The target is a muconolactone isomerase domain-containing protein. The site is a mostly helical surface bordered by a short stretch of strand, with both nonpolar and polar side chains.

Target sequence: MNFTLPLLMTLLPAAVIAQSQSGATSGMTNPPVPKTTEVLVIETPKQGVTFQQIIAVMPDEVRATAQLYLDGKIRQWYSRGDGRGVVFIIDATSEDEAKAIVESLPLSKQQLLDHQYVALGPFMPLRMLIGPAAQR

The binder is a nanobody with three binding loops, CDR1 to CDR3, and residues are numbered sequentially along each chain.

Starting nanobody: QVQLQESGGGLVQAGGSLRLSCKASGINYKDFLMTWYRQAPGKERELVALILGDRGILTVDSVKGRFTISRDNVQNTVYLEMNNLKPEDTAVYYCNAYDLREKKDYWGQGTQVTVSS

Co-folded model of the target and the binder:
Amino acid sequence: MNFTLPLLMTLLPAAVIAQSQSGATSGMTNPPVPKTTEVLVIETPKQGVTFQQIIAVMPDEVRATAQLYLDGKIRQWYSRGDGRGVVFIIDATSEDEAKAIVESLPLSKQQLLDHQYVALGPFMPLRMLIGPAAQR
Amino acid sequence: QVQLQESGGGLVQAGGSLRLSCKASGINYKDFLMTWYRQAPGKERELVALILGDRGILTVDSVKGRFTISRDNVQNTVYLEMNNLKPEDTAVYYCNAYDLREKKDYWGQGTQVTVSS
Repeated sequence: MNFTLPLLMTLLPAAVIAQSQSGATSGMTNPPVPKTTEVLVIETPKQGVTFQQIIAVMPDEVRATAQLYLDGKIRQWYSRGDGRGVVFIIDATSEDEAKAIVESLPLSKQQLLDHQYVALGPFMPLRMLIGPAAQR
Repeated sequence: QVQLQESGGGLVQAGGSLRLSCKASGINYKDFLMTWYRQAPGKERELVALILGDRGILTVDSVKGRFTISRDNVQNTVYLEMNNLKPEDTAVYYCNAYDLREKKDYWGQGTQVTVSS
């Protein structure tokens, strides 16, 4: 389908307005974020996964997790209060790095878990998000 | 050489308590994952509890609140304190030490726990 009429109507006024609005809007909608220094990982069993499936893998899982802890890749390690898995604090500088570490573990390799990843950095007061944090 | 000796098993009435000990030699507890397993007749060996360092403790749901794993680095001993014992806790209990650097298992000979109704 050819759209010759819209091209004529948008060339003069839309181009000028769009260029000036686009530049300003982009700068205002992307605030600086803290440098990622660790990643929070929350594990939940996938729907339909049984206790028997989990416990069958647990000896291998615990050994692999303990190795990562001794190697410093897992900084902190918590059991979930609802009993459905663990929470990790991972020594990683991106979510992709943390994903590569955690999803290599036996339970994840067998597709038994869902993962939630949250990149974390130094605590930033609100004023730092507006000003100096933008410069590093 | 790494050597493990379990003790403290025996016959106990339901609701009773036992304390299992795993005396270890040749290990540095910082580099070893210490685990209690149990195996009931006709069943697979199953994880009960583990300890790594001062903070890495896991206890399976079926014994949570009733069993406590601990260790004494001076005596080179890992303990399993078992309270409110039930007939389904009847099993041979094994101590395992896993060397996290060499990726090698060491097993004790096991200690029998029998819980009568």

All structures and changes in binding described here are predictions, not measurements. Each variant is made from, and compared with, the parent sequence, meaning the best design so far.

## Variant 1: positions 33 and 52

The binder takes arginine in place of Leu33 in CDR1 and isoleucine in place of Leu52 in CDR2. Leu33 rests on target Val62 and Arg63, and Leu52 on target Ala66. With these mutations, predicted binding weakens sharply. No reliable pose emerges. A positive charge beside target Arg63 may be unfavorable, but the two effects cannot be separated.

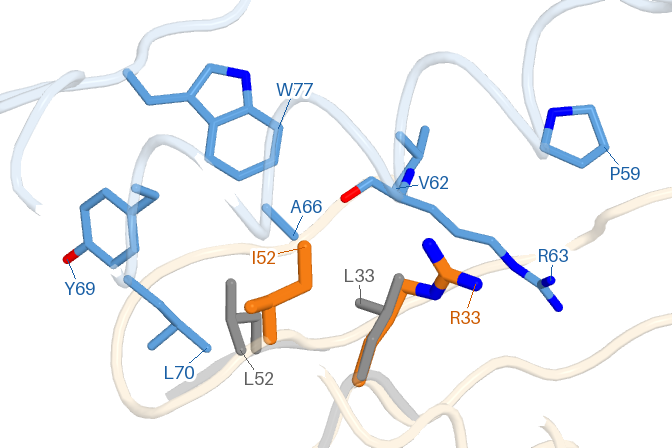
Arg33 and Ile52 are laid onto the parent pose near target Val62, Arg63 and Ala66, with old side chains gray, new ones orange and target residues blue. Each close-up shows one of several predicted models, with close polar atoms joined by dashes; the text goes by what most predictions agree on, which may be fewer bonds.

## Variant 2: position 52

The only mutation is phenylalanine in place of Leu52, which touches target Ala66. The prediction reads: probably a better binder. Phe52 keeps that contact and reaches target Tyr69, Leu70 and Trp77, so the larger ring plausibly fills a hydrophobic patch that leucine only partly covers. Binder Leu47, Leu58 and Val60 also gain contacts, with target Pro59, Met58 and Ile55 respectively. Phe52 is carried forward.

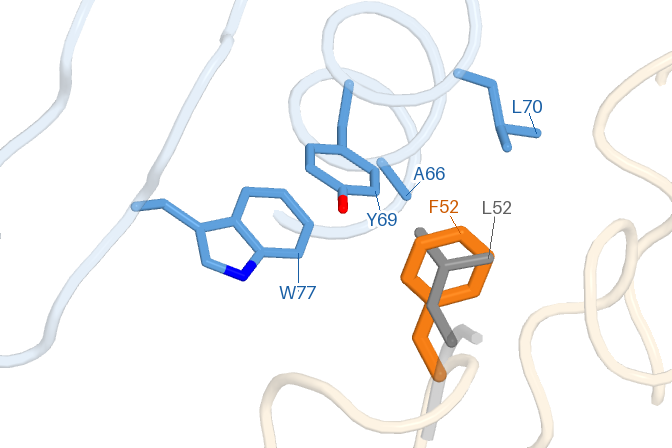
Phenylalanine in place of Leu52 is shown with target Ala66, Tyr69, Leu70 and Trp77.

## Variant 3: positions 55 and 100

This variant has leucine in place of Arg55 in CDR2 and alanine in place of Leu100 in CDR3. Arg55 lies against target Trp77, while Leu100 covers target Ala66, Gln67 and Leu70. Judged against the parent sequence, the modelled hold on the target is looser. Leu55 touches target Tyr69 as well as Trp77, but Ala100 reaches only target Ala66, and binder Asn96 loses its hydrogen bond to target Arg63. The losses around CDR3 may outweigh the gain in CDR2.

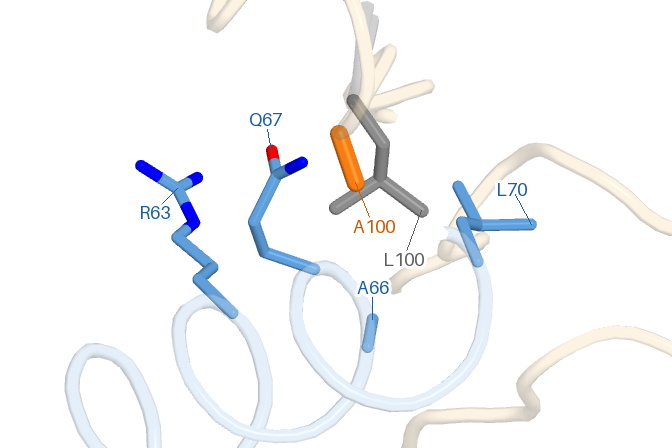
Alanine in place of Leu100 is shown with target Arg63, Ala66, Gln67 and Leu70.

## Variant 4: positions 30 and 98

The mutations are tyrosine in place of Lys30 in CDR1 and lysine in place of Tyr98 in CDR3. Lys30 grazes target Leu70, and Tyr98 leans on target Arg63. The variant's computed affinity probably sinks far below that of the parent sequence. Its placement is uncertain, though trading a ring for a positive charge beside that arginine could cost packing and add repulsion.

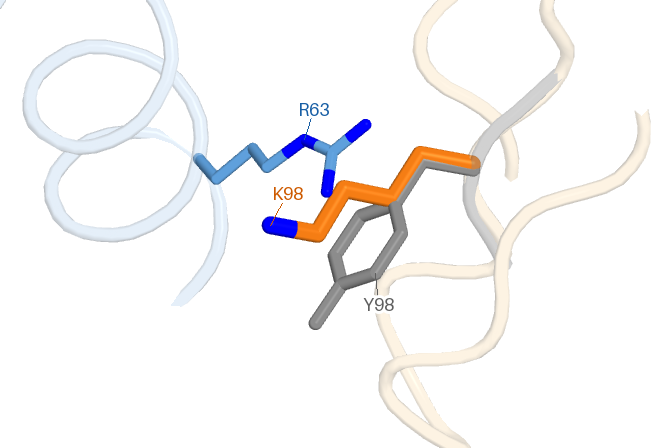
Lysine in place of Tyr98 is laid onto the parent pose beside target Arg63.

## Variant 5: positions 31 and 33

CDR1 receives tyrosine in place of Asp31, which brushes target Leu70, and phenylalanine in place of Leu33, which contacts target Val62 and Arg63. With both rings present, binding is predicted to weaken greatly. There are no dependable contacts to inspect. Crowding at position 33 is possible, but Tyr31 may also contribute.

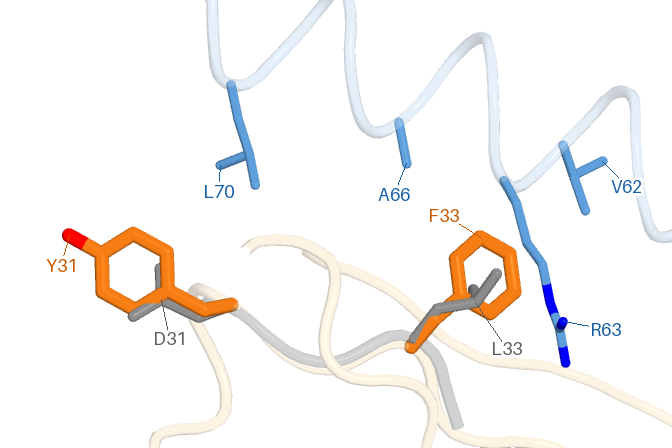
The new Phe33 and Tyr31 are shown with target Val62, Arg63, Ala66 and Leu70.

## Variant 6: positions 98 and 103

CDR3 takes leucine in place of Tyr98 and arginine in place of Lys103. Tyr98 sits against target Arg63, whereas Lys103 hardly reaches target Gln67. The computed verdict: probably a much worse binder. The complex has no trustworthy pose. As in variant 4, the cause may be the loss of a flat ring suited to lying against arginine.

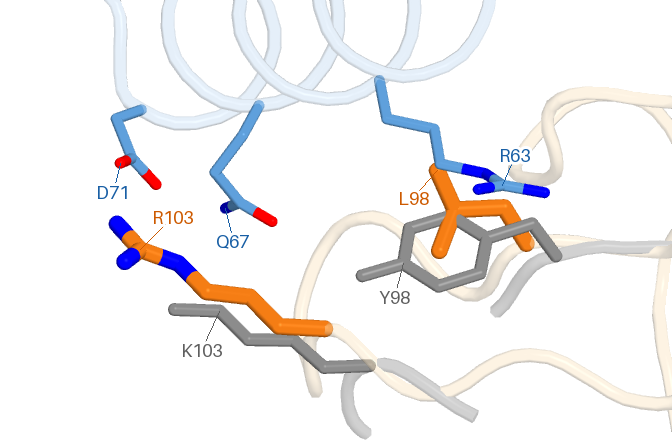
The new Leu98 and Arg103 are shown with target Arg63, Gln67 and Asp71.

## Variant 7: positions 31 and 100

Here the binder has glycine in place of Asp31, at the edge of target Leu70, and isoleucine in place of Leu100, on target Ala66, Gln67 and Leu70. Against the parent sequence, the predicted grip is neither firmer nor looser. Gly31 makes no lasting contact, and Ile100 keeps leucine's partners. This suggests that the Asp31 side chain is dispensable and that position 100 accepts another branched hydrophobe. Neither mutation is kept.

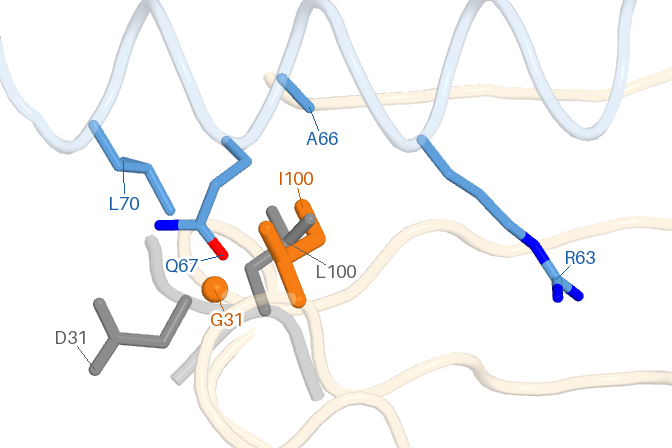
The new Ile100 and Gly31 are shown with target Arg63, Ala66, Gln67 and Leu70.

## Variant 8: positions 100 and 105

CDR3 carries alanine in place of Leu100 and asparagine in place of Asp105. Leu100 spans target Ala66, Gln67 and Leu70, and Asp105 forms a salt bridge with target Arg63. Predicted affinity probably falls far below that of the parent sequence. No convincing pose is found. Alanine offers less packing surface and asparagine lacks the negative charge, so the loop may lose both kinds of support.

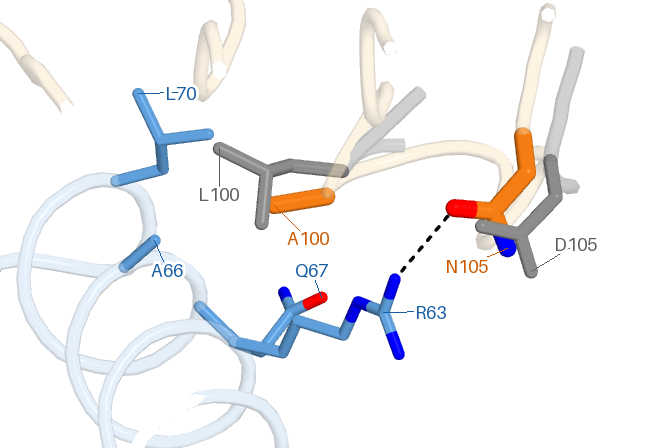
The new Ala100 and Asn105 are shown with target Arg63, Ala66, Gln67 and Leu70.

## Variant 9: positions 33 and 105

The binder takes proline in place of Leu33, a neighbor of target Val62 and Arg63, and phenylalanine in place of Asp105, that arginine's salt-bridge partner. With this pair, modelled binding weakens severely, and the pose is unresolved. Proline may distort the CDR1 backbone, while phenylalanine cannot supply the charge pairing.

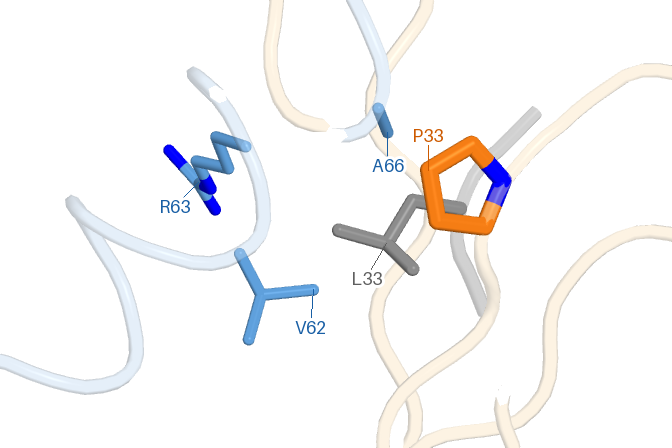
Proline in place of Leu33 is laid onto the parent pose near target Val62, Arg63 and Ala66.

## Variant 10: positions 33 and 100

This variant puts tryptophan in place of Leu33, on target Val62 and Arg63, and isoleucine in place of Leu100, on target Ala66, Gln67 and Leu70. The prediction: probably a far poorer binder. The nanobody cannot be placed reliably. Since Ile100 is tolerated in variant 7, suspicion falls on tryptophan, which may be too bulky to fit against the helix.

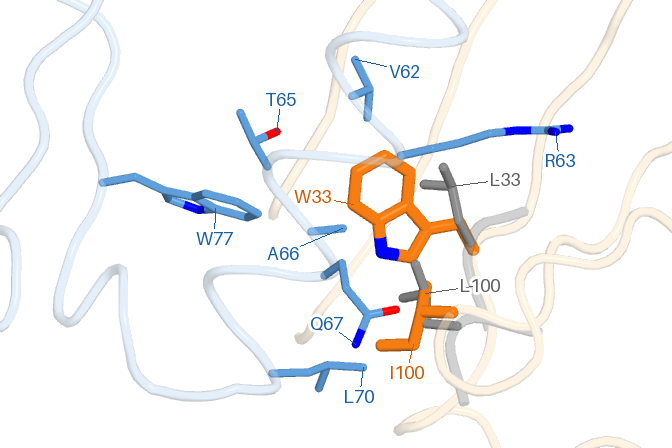
The new Trp33 and Ile100 are laid onto the parent pose near target Val62, Arg63, Ala66, Gln67 and Leu70.

## Variant 11: positions 58 and 105

The mutations are valine in place of Leu58 in CDR2 and tryptophan in place of Asp105. Leu58 touches target Met58, and Asp105 pairs with target Arg63. Relative to the parent sequence, the expected hold is much looser, and no clear binding geometry emerges. Loss of the salt bridge is again a plausible cause, although the shorter valine may share the blame.

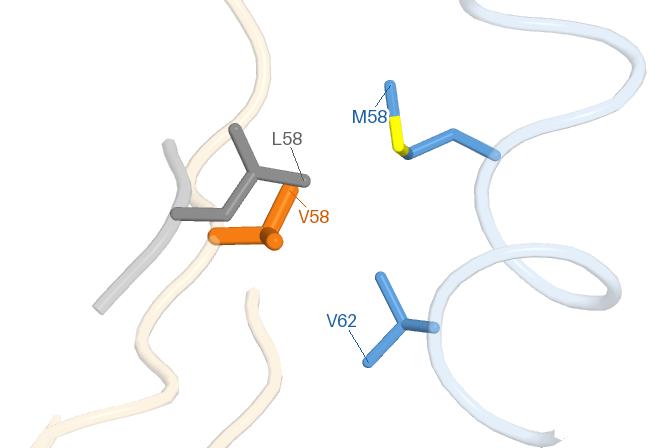
Valine in place of binder Leu58 is shown with target Met58 and Val62.

## Variant 12: positions 58 and 102

The binder has phenylalanine in place of Leu58, which meets target Met58, and lysine in place of Glu102, a CDR3 residue without a stable target contact. Computed affinity probably stays level with that of the parent sequence. Phe58 touches target Ile55 as well as Met58, while Lys102 remains unengaged. The contacts do not explain why the extra packing brings no gain. The parent sequence stands.

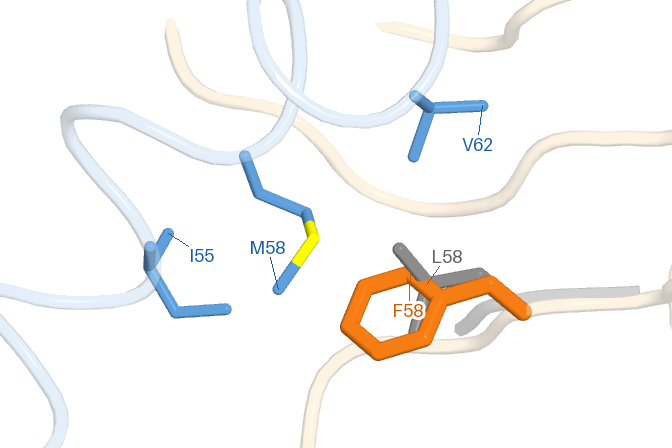
Phenylalanine in place of binder Leu58 is shown with target Ile55, Met58 and Val62.

## Variant 13: position 105

The only mutation is serine in place of Asp105, the salt-bridge partner of target Arg63. With serine, predicted binding weakens. Ser105 makes a hydrogen bond to the arginine, but the pose shifts. Binder Phe52 loses target Tyr69, binder Leu100 loses target Gln67, and binder Asn96 no longer bonds to target Arg63. This isolates position 105 and suggests that its charge helps to align the wider interface.

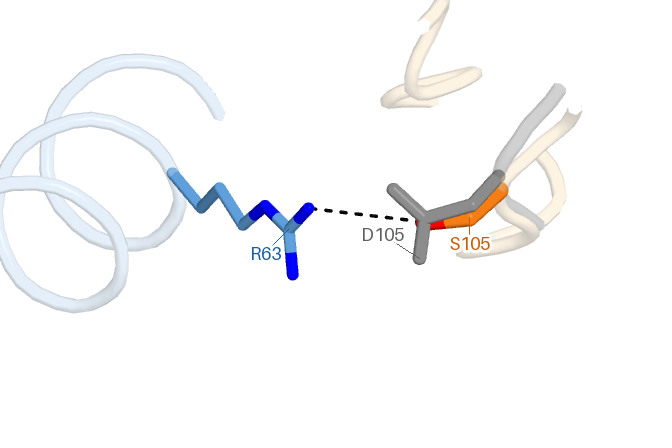
Serine in place of Asp105 is shown with target Arg63.

## Variant 14: positions 50 and 58

CDR2 takes isoleucine in place of Leu50, on target Val62, and phenylalanine in place of Leu58, on target Met58. The computed verdict: probably a stronger binder. Ile50 keeps leucine's contact, and Phe58 spreads across target Phe51, Ile55 and Met58. Because Phe58 brings no gain alongside Lys102 in variant 12, Ile50 may help directly or by seating the ring, but neither is tested alone. Both join the parent sequence.

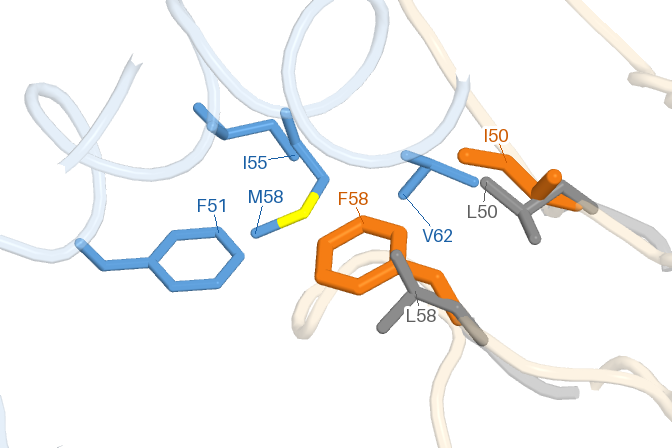
The new Phe58 and Ile50 are shown with target Phe51, Ile55, Met58 and Val62.

## Variant 15: positions 33 and 100

This variant has isoleucine in place of Leu33, which contacts target Val62 and Arg63, and valine in place of Leu100, which contacts target Ala66, Gln67 and Leu70. Judged against the parent sequence, its predicted hold is firmer. Both positions keep their partners, and Ile33 adds target Ala66. Binder Ile50 gains target Met58 as binder Leu47 loses it, and binder Arg101 now meets target Leu70. Side chains that branch near the backbone may let the loops settle more snugly on the helix. The mutations are carried forward together.

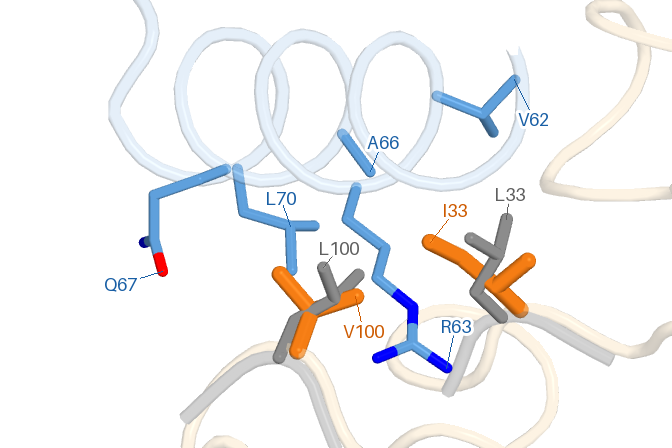
The new Val100 and Ile33 are shown with target Val62, Arg63, Ala66, Gln67 and Leu70.

## Variant 16: positions 50 and 98

The mutations are asparagine in place of Ile50, which lies on target Met58 and Val62, and phenylalanine in place of Tyr98, which lies on target Arg63. Modelled affinity probably drops far below that of the parent sequence. No credible pose remains. A polar amide likely suits the nonpolar patch poorly, though losing the tyrosine hydroxyl could also matter.

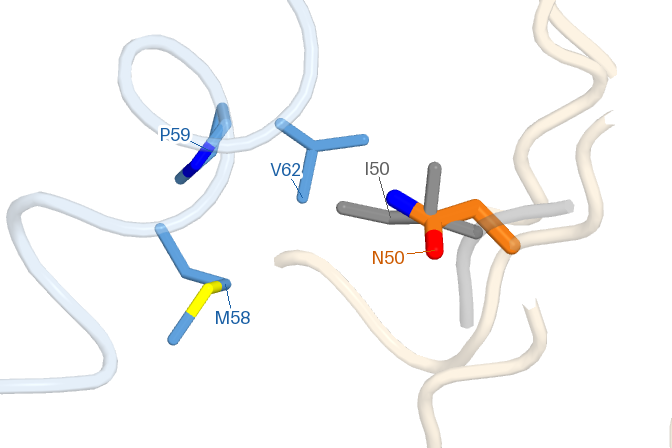
Asparagine in place of Ile50 is shown with target Met58, Pro59 and Val62.

## Variant 17: position 56

CDR2 receives isoleucine in place of Gly56, which only skims target Trp77. With isoleucine, predicted binding holds steady. Ile56 nestles against target Val62 and Trp77, but binder Phe58 loses target Ile55, so gain and loss may cancel. The mutation is not kept.

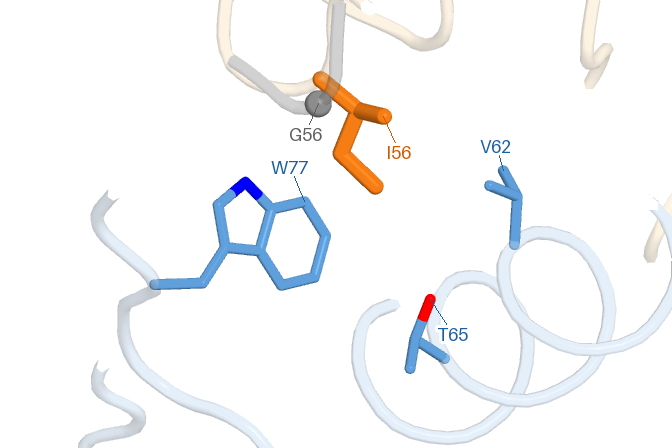
Isoleucine in place of Gly56 is shown with target Val62, Thr65 and Trp77.

## The resulting design

The best design is variant 15, which differs from the start by Ile33, Ile50, Phe52, Phe58 and Val100. It is predicted to bind far better than the starting nanobody, and its interface is modelled with confidence.

Final sequence: QVQLQESGGGLVQAGGSLRLSCKASGINYKDFIMTWYRQAPGKERELVAIIFGDRGIFTVDSVKGRFTISRDNVQNTVYLEMNNLKPEDTAVYYCNAYDVREKKDYWGQGTQVTVSS

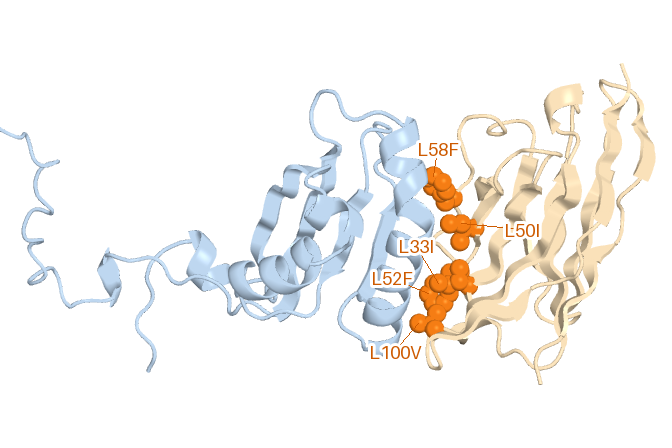
The whole final complex is shown with the target pale blue, the binder pale orange and the side chains that differ from the start as orange spheres.

## What this target wants

The predictions favor a broad hydrophobic face with a charged anchor. Binder Asp105 pairs with target Arg63 while binder Tyr98 lies against the same arginine. An aromatic ring at binder position 52 covers target Ala66, Tyr69, Leu70 and Trp77. Single mutations support Asp105 and Phe52, whereas the other preferences rest on paired changes.

Along the helix, the favored binder side chains are compact, branched and nonpolar: Ile33 on target Val62, Arg63 and Ala66, Ile50 on target Met58 and Val62, and Val100 on target Ala66, Gln67 and Leu70. Binder Phe58, favored together with Ile50, covers target Ile55 and Met58. Framework residues Leu47, Val60 and Asp61 and loop residues Arg55 and Arg101 complete the binder's face.

The predictions argue against removing the charge at binder position 105 or replacing Tyr98. Variants with arginine, proline or an aromatic at 33, asparagine at 50, or alanine at 100 also fare worse, always alongside another mutation. The changes tried at 56 and 102, and glycine at 31, bring no predicted benefit, so an added contact is best judged by what happens across the rest of the interface.